The target is a DUF4440 domain-containing protein from Cytophagales.

Target sequence: MPTTATSIRDEIRRANDTFEASFARGDSAAIARLYTDGGVVLPTGMEPIQGTAGIQAFWQGAMEMGIKQVKLKTREVEELEDTAIELGNYTLFAGNGQQIDQGKYMVVWKEQGGHWKLHQDIWNTNIPAAS

Starting antibody Fv, numbered sequentially along each chain: VH: QVQLQQPGAELVKPGASVKLSCKASGYTSTWPWMNWVKQRPGQGLEWIGNVFMLSGYTNYNEKFKNKATLTVDTSSSTAYMQLSSLTSDDSAFYYCVRFDVLHSFYWGQGTLVTVSA VL: EIVMTQAAPSVPVTPGESVSISCRSSKSLLSNNGYARLNWFLQRPGQSPQLLIYRASNRASGVPDRFSGSGSETAFTLRTSRVEAEDVGVYYCMQSLQLPYTFGSGTKLELK

Structure prediction before any mutation:
């Protein structure tokens, strides 16, 4: 076939591109659809948030707190049969383009409905508490 | 339990400056914005500005940009607000407030600033 | 900036009555995807403000179910169905749609 199945890394990049674009336009529903139905986010200082409605509410809250842009950079992807593990870095921006945070993340990806989706999503800042 | 510790009161002279502190303890927040709110006795609430506790990035209400300076000491989880060129109009309670992504609002007990000759 | 108006400075009540408190904004408080960015706070005498309602109608954790919020866009109402003594204080609305965040002038709930 002249087209091959999309690689997991290509699908991860497309999902991350969609995440970034959806965040910039304030579309928390689009972000939530990037996760599996049983997906979970694991934010600092909170209990795990599971499921589409909770994940949408969480990212909606992030937008409402004045975070205007997210940039995601994949570093490594390891594919393990029906699972993939992404390691990457994120950067957050406020209004006027000012960087306000940068850090790293790990996402466990699962295939759902023929597409790779975020299943478990954890991150933490690289900014040290003690400087 | 999230706690925001503020000193109870400051008595200062007109024309001086004062630096108010707000120490956060308890839970680590995902996106730690610290907000400052003014309340003059018997009057309403005014948002002064906020600071992102991780990076020190600030937003100011235009009304207060020449009055207040917001800073942070990340090593002690302490936010500061310096008020300059104090007048009687600056006599008020000043609250620090942490907004959370899931709509928790944690208020300090407030610092009463009294500007008196 | 967005102006928040609470027309009534005080509302006298008898315990057990239902009461409504109104708030209006000079601009729609709907976010791009339709969430109303309106919050209600209660400040009891000698205390810091406490969140009661967020997103116009969602009750904050630990807030009694006699409190409810309604409205969208520019007109909002806080209601308590049976006033108790602990409900005495000043009620503020606040918009969190855009900086600077702004508050209404407050409505004091007083026992008759």
């Amino acid at each position: 076939m002249p087209t091959t199945a999309t690689s997991i890394r290509d699908e991860i990049r497309r999902a991350n591109d969609t995440f970034e674009a959806s965040f910039a336009r304030g579309d928390s529903a689009a972000i939530a659809r990037l996760y599996t139905d049983g997906g979970v986010v694991l934010p600092t200082g909170m209990e795990p948030i599971q499921g589409t409605a909770g994940i949408q509410a969480f990212w909606q809250g992030a937008m409402e707190m004045g975070i205007k842009q997210v940039k995601l950079k994949t570093r490594e992807v390891e594919e393990l049969e029906d699972t993939a593990i992404e390691l990457g870095n994120y950067t957050l921006f406020a209004g006027n383009g000012q960087q306000i945070d940068q850090g790293k993340y790990m996402v466990v990806w699962k295939e759902q409905g023929g597409h790779w989706k975020l299943h478990q999503d954890i991150w933490n800042t690289n900014i040290p508490a003690a400087s | 339990q999230v706690q925001l510790q503020q000193p109870g009161a400051e008595l200062v002279k007109p024309g001086a400056s004062v630096k108010l502190s707000c120490k956060a303890s308890g839970y680590t927040s995902t996106w730690p914005w610290m907000n400052w709110v003014k309340q003059r006795p018997g009057q309403g609430l005014e948002w002064i500005g906020n600071v992102f506790m991780l990076s020190g990035y600030t937003n100011y209400n235009e009304k207060f940009k020449n009055k207040a300076t917001l800073t942070v000491d990340t090593s002690s989880s302490t936010a500061y607000m310096q008020l300059s060129s104090l007048t009687s109009d600056d006599s008020a309670f000043y609250y620090c407030v942490r907004f959370d992504v899931l709509h928790s609002f944690y208020w300090g007990q407030g610092t009463l600033v009294t500007v008196s000759a | 900036e967005i102006v928040m108006t609470q027309a009534a400075p005080s509302v006298p009540v008898t315990p057990g009555e239902s009461v409504s408190i109104s708030c209006r904004s000079s601009k729609s408080l709907l976010s791009n995807n339709g969430y109303a960015r309106l919050n209600w706070f209660l400040q009891r005498p000698g205390q810091s403000p406490q969140l009661l309602i967020y997103r116009a109608s969602n009750r904050a954790s630990g807030v009694p179910d006699r409190f409810s919020g309604s409205g969208s866009e520019t007109a909002f109402t806080l209601r308590t169905s049976r006033v108790e003594a602990e409900d005495v204080g000043v009620y503020y609305c606040m918009q969190s749609l855009q900086l600077p965040y702004t508050f209404g002038s407050g409505t004091k709930l007083e026992l008759k």

All structures and outcomes here are computed predictions, with nothing measured in the lab.

## Candidate 1: heavy S29R + V101A

Heavy S29 in CDR-H1 grazes target T44, while heavy V101 in CDR-H3 nestles against target M46, F58, G61, A62 and M65. In predicted binding, the pair is a big step backward from the starting design, which remains the baseline.

The arginine hydrogen-bonds to the target G45 backbone, but the alanine keeps only target F58 and G61. Lost hydrophobic packing is the likely cost, though neither swap is tested alone.

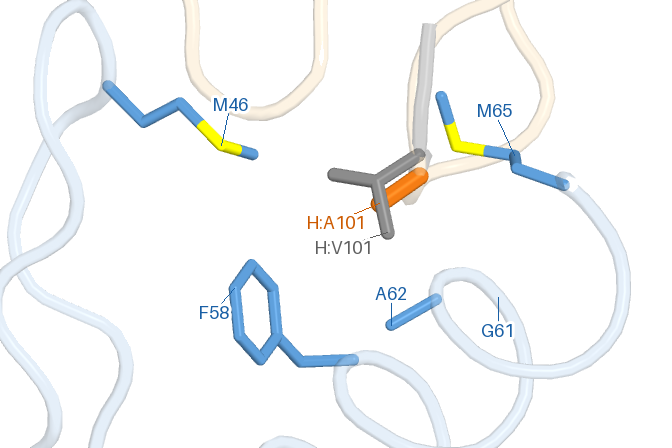
Heavy V101A, old side chain in gray and new in orange, with target M46, F58, G61, A62 and M65 in blue. The close-ups each come from a single predicted structure, whose polar contacts are dashed; a bond that most other predictions lack is treated as absent in the text.

## Candidate 2: heavy T30Y

Heavy T30 in CDR-H1 hydrogen-bonds to the target T44 backbone through both its side chain and its backbone. The modeled complex suggests that tyrosine loosens binding sharply versus the baseline.

The tyrosine contacts target P43, T44, F58 and W123 and hydrogen-bonds to W123, but the original bonds disappear. Added bulk apparently cannot replace threonine's close fit against this loop.

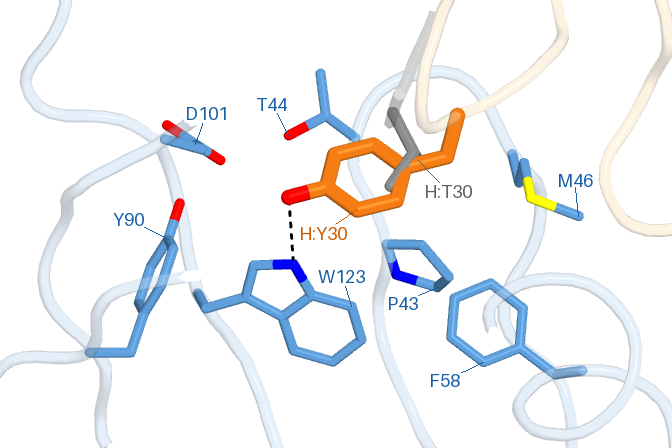
Heavy T30Y with target P43, T44, F58 and W123.

## Candidate 3: light S31D

Light S31 in CDR-L1 only brushes target Q60. If we introduce aspartate, we can expect roughly steady binding, and the baseline stands.

The new carboxylate sits near the equally negative target E64. Water may screen the repulsion at such a peripheral position.

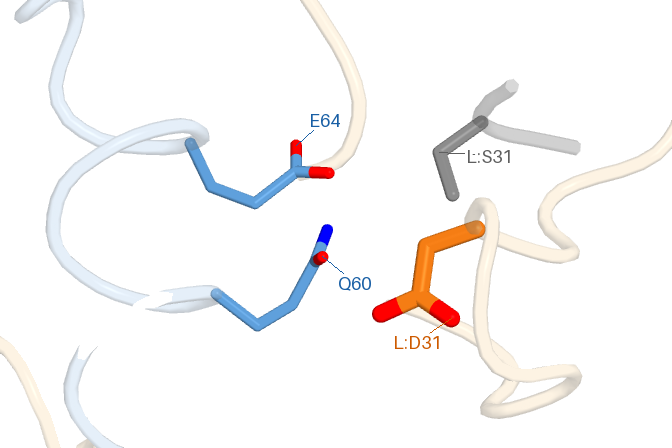
Light S31D with target Q60 and E64.

## Candidate 4: heavy S55Q + Y57A

In CDR-H2, heavy S55 touches target I100 and hydrogen-bonds to its backbone, while heavy Y57 lies across target A94, Q98 and I100. Introduce both swaps and you get a decline in predicted binding.

The glutamine preserves the bond and reaches target I127, but the alanine makes hardly any contact. That points tentatively to the missing ring.

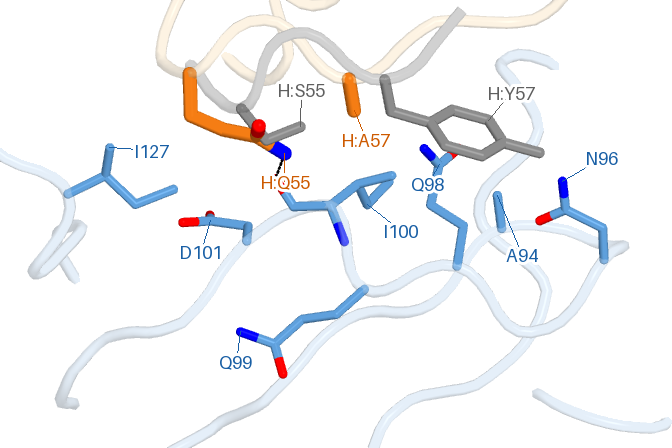
Heavy S55Q + Y57A with target A94, Q98, I100 and I127.

## Candidate 5: heavy S55V

Here heavy S55, with its bond to the target I100 backbone, changes alone. Under the valine variant, the modeled interaction is essentially unaffected, so serine stays.

Valine loses the hydrogen bond but still rests on target I100. Either the bond is worth little or nonpolar contact compensates.

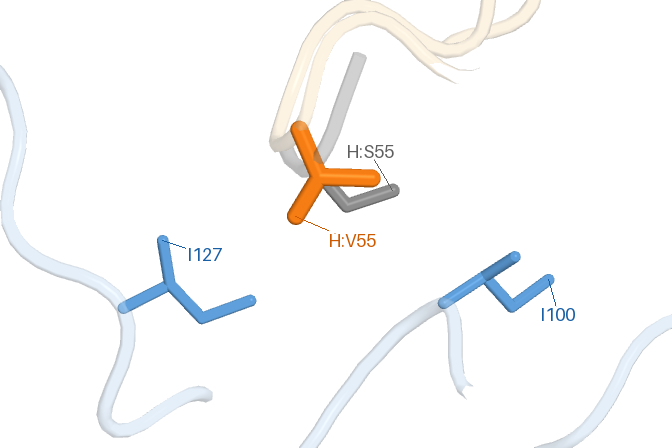
Heavy S55V with target I100 and I127.

## Candidate 6: heavy S55R + light R37Y

Heavy S55 holds target I100, and light R37 in CDR-L1 forms a salt bridge with target E64. For computed binding, this pair is a step down from the baseline.

The new arginine leaves target I100 for I127, and the tyrosine trades the salt bridge for hydrogen bonds to target Q60 and E64. Heavy L54 also loses target I127. The long arginine may unsettle CDR-H2, but either swap could be responsible.

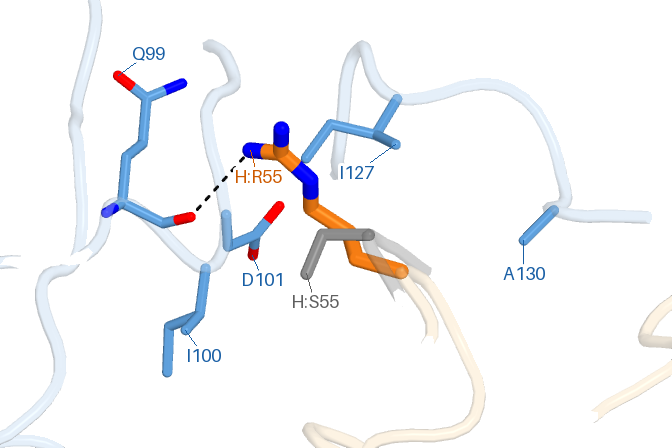
Heavy S55R with target I100, D101 and I127.

## Candidate 7: heavy T28N + Y57N

Heavy T28 in CDR-H1 leans on target T44, and heavy Y57 covers target A94, Q98 and I100. The modeled complex indicates that the two asparagines weaken binding.

Heavy N57 hydrogen-bonds to target Q98 and the Q99 backbone but loses A94. Heavy N28 only skims target G45, and heavy T30 loses its backbone-to-backbone bond with target T44. The new polar contacts probably fail to repay those losses.

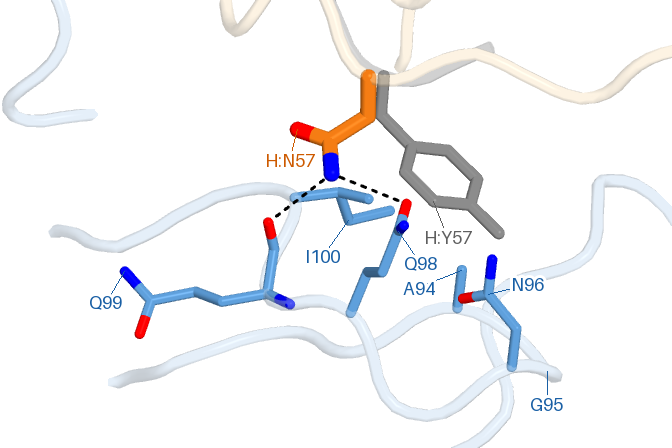
Heavy Y57N with target A94, Q98, Q99 and I100.

## Candidate 8: heavy W31F

Heavy W31 in CDR-H1 occupies a hydrophobic pocket lined by target F58, W59, A62, M65, I67 and L92. If we introduce phenylalanine, we see tighter predicted binding, and this becomes the baseline.

The smaller ring keeps all those partners except target W59, and plausibly fits with less strain. Elsewhere, heavy T74 gains a hydrogen bond to the target A130 backbone, while heavy L54 loses target I127.

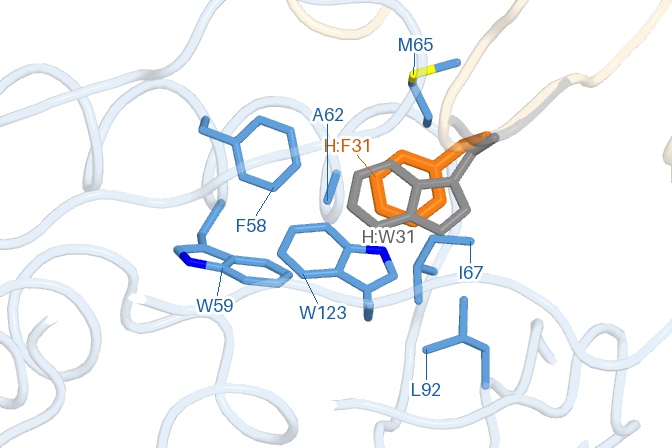
Heavy W31F with target F58, W59, A62, M65, I67 and L92.

## Candidate 9: heavy T30R + V101P

Heavy T30 now touches target P43 and W123 besides bonding to T44, and heavy V101 covers the patch around target M46 and F58. Make these swaps and you get a steep drop in computed binding.

Neither new residue can be placed reliably, so contacts cannot explain the result. On general grounds, arginine may be too long and proline may distort CDR-H3.

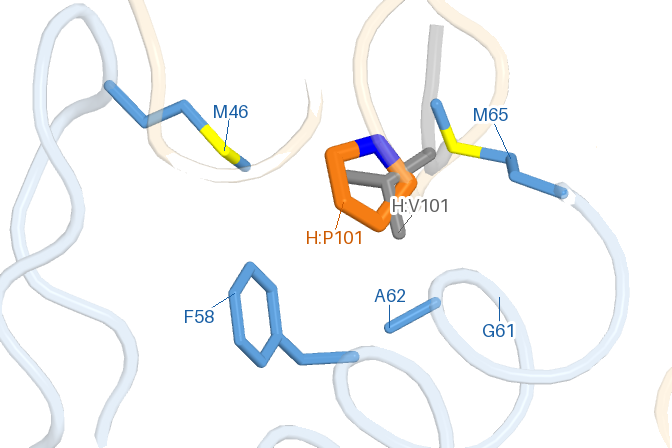
Heavy V101P with target M46, F58, G61, A62 and M65.

## Candidate 10: heavy F99W + D100E

Heavy F99 and D100 in CDR-H3 each make only glancing contact with target M65. Under this variant, interaction with the target is predicted to be favored, and both swaps join the baseline.

Both new side chains remain at the fringe, while heavy L102 picks up target A57. The loop may settle better, but direct contacts offer little explanation and neither swap can claim the gain alone.

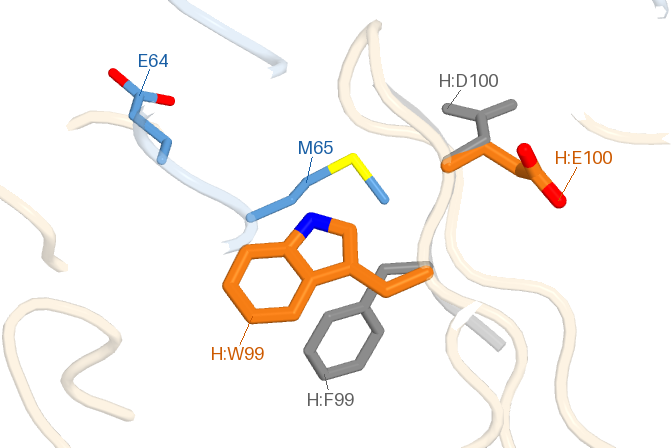
Heavy F99W + D100E with target E64 and M65.

## Candidate 11: heavy F31Y + Y57L

Heavy F31 fills the hydrophobic pocket, and heavy Y57 spans target A94, Q98 and I100. In terms of predicted binding, the pair falls far behind the baseline.

The new tyrosine keeps the same pocket partners, while the leucine loses target A94. Burying a hydroxyl among nonpolar residues could be costly, as could removing the flat ring from CDR-H2.

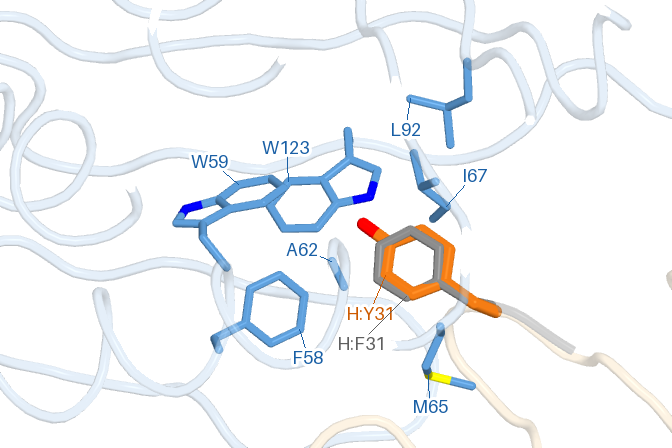
Heavy F31Y with target F58, A62, M65, I67 and L92.

## Candidate 12: heavy H103S + light S96K

Heavy H103 in CDR-H3 and light S96 in CDR-L3 both scarcely reach target E64. The modeled complex suggests little change in binding, and neither swap is kept.

The serine has no consistent partner, and the lysine skims target E64 and M65 without forming a salt bridge. Light N32 loses a hydrogen bond to the target R25 backbone. Both swapped positions seem too peripheral to matter much.

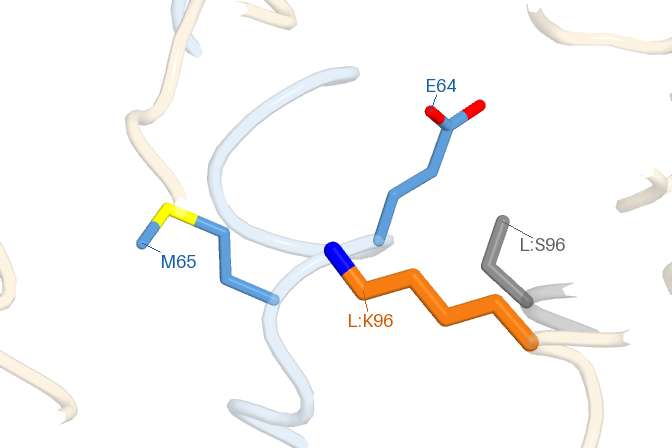
Light S96K with target E64 and M65.

## Candidate 13: light N32S + R37L

In CDR-L1, light N32 hydrogen-bonds to the target R25 backbone. Light R37 engages target E64 through packing, a salt bridge and a bond to its backbone. If we introduce both swaps, the prediction is tighter binding, so both are carried forward.

The serine keeps the bond to target R25, while the leucine retains only the packing. Light R55 also pairs with target E64, so a second arginine may not repay the cost of shedding its water. The serine could contribute too.

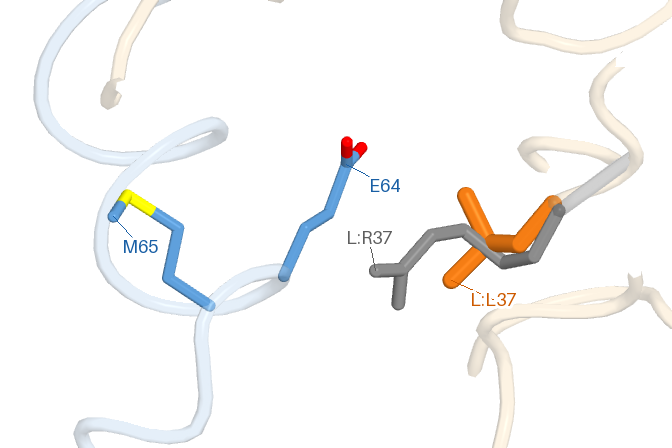
Light R37L with target E64 and M65.

## Candidate 14: heavy F31I + W99Y

Heavy F31 contacts target F58, A62, M65, I67 and L92, and heavy W99 now rests on target M65. Introduce this pair and predicted binding declines heavily.

The tyrosine keeps target M65, but the isoleucine loses target F58 and L92, and heavy T30 also loses contact with F58. An underfilled pocket is the likelier cause, although the swaps are not separated.

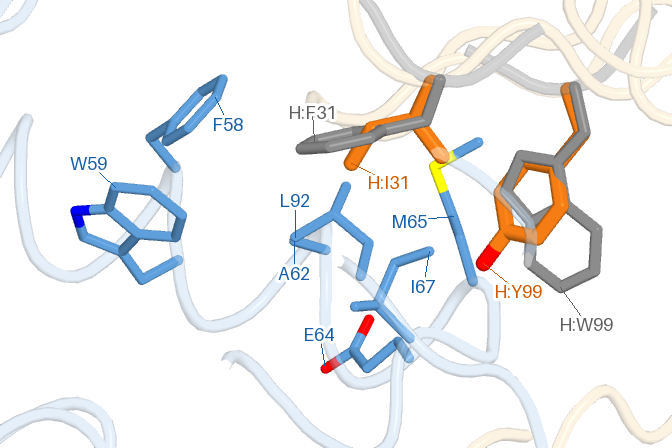
Heavy F31I + W99Y with target F58, A62, M65, I67 and L92.

## Candidate 15: heavy S55I

Heavy S55 still touches target I100 and bonds to its backbone. With isoleucine, the computed interaction is about the same, and the baseline is retained.

The isoleucine gives up that bond and contacts target I100 and I127. As with valine, nonpolar contact seems an even trade.

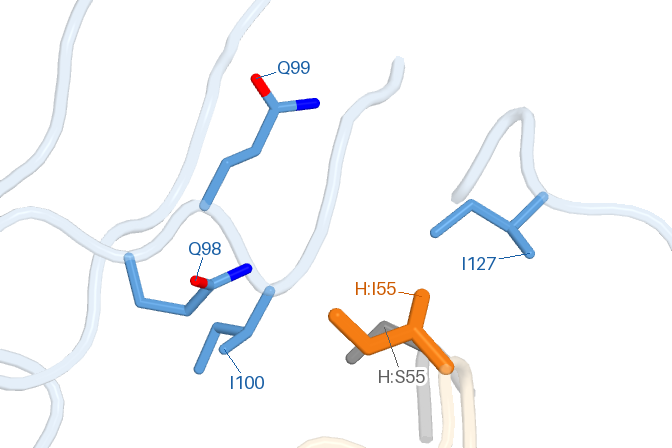
Heavy S55I with target I100 and I127.

## The resulting design and its lessons

The overall best is candidate 13, carrying heavy W31F + F99W + D100E and light N32S + R37L. Its interface is confidently modeled, and its predicted binding is far better than the starting design's.

Final sequence: VH: QVQLQQPGAELVKPGASVKLSCKASGYTSTFPWMNWVKQRPGQGLEWIGNVFMLSGYTNYNEKFKNKATLTVDTSSSTAYMQLSSLTSDDSAFYYCVRWEVLHSFYWGQGTLVTVSA VL: EIVMTQAAPSVPVTPGESVSISCRSSKSLLSSNGYALLNWFLQRPGQSPQLLIYRASNRASGVPDRFSGSGSETAFTLRTSRVEAEDVGVYYCMQSLQLPYTFGSGTKLELK

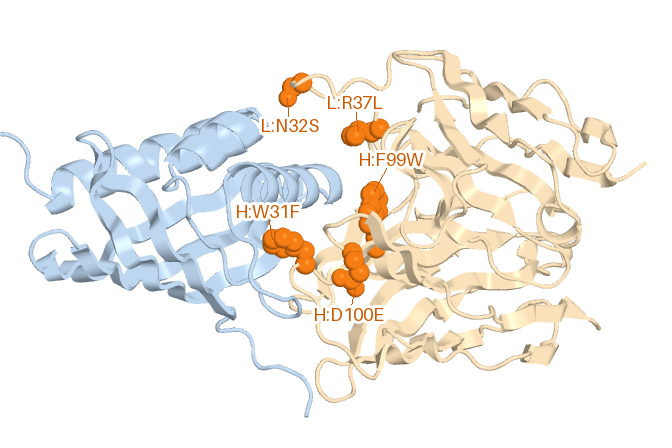
The whole final complex, with the target pale blue, the binder pale orange and side chains that differ from the start as orange spheres.

The predictions favor a well-fitted hydrophobic core around target F58, A62 and M65. Phenylalanine at heavy 31 beats tryptophan and is the only gain traced to a single swap. Heavy W33, V101 and L102 extend that core, and heavy W99 and E100 are favored as a pair.

Around the core, the models prefer a compact threonine at heavy 30 to bond with the target T44 backbone, and apparently an aromatic ring at heavy 57 over target A94, Q98 and I100. On the light chain, they favor a small polar S32 together with a nonpolar L37, while R55 supplies the salt bridge to target E64. Heavy 55 accepts serine, valine or isoleucine about equally.

The clearest swap to avoid is tyrosine at heavy 30. Tyrosine or isoleucine at heavy 31, alanine or proline at heavy 101, arginine at heavy 30 or 55, and nonaromatic residues at heavy 57 also look unfavorable, though each appears only alongside another swap. Overall, the predictions favor preserving snug packing and the bonds to target T44 over adding hydrogen bonds elsewhere.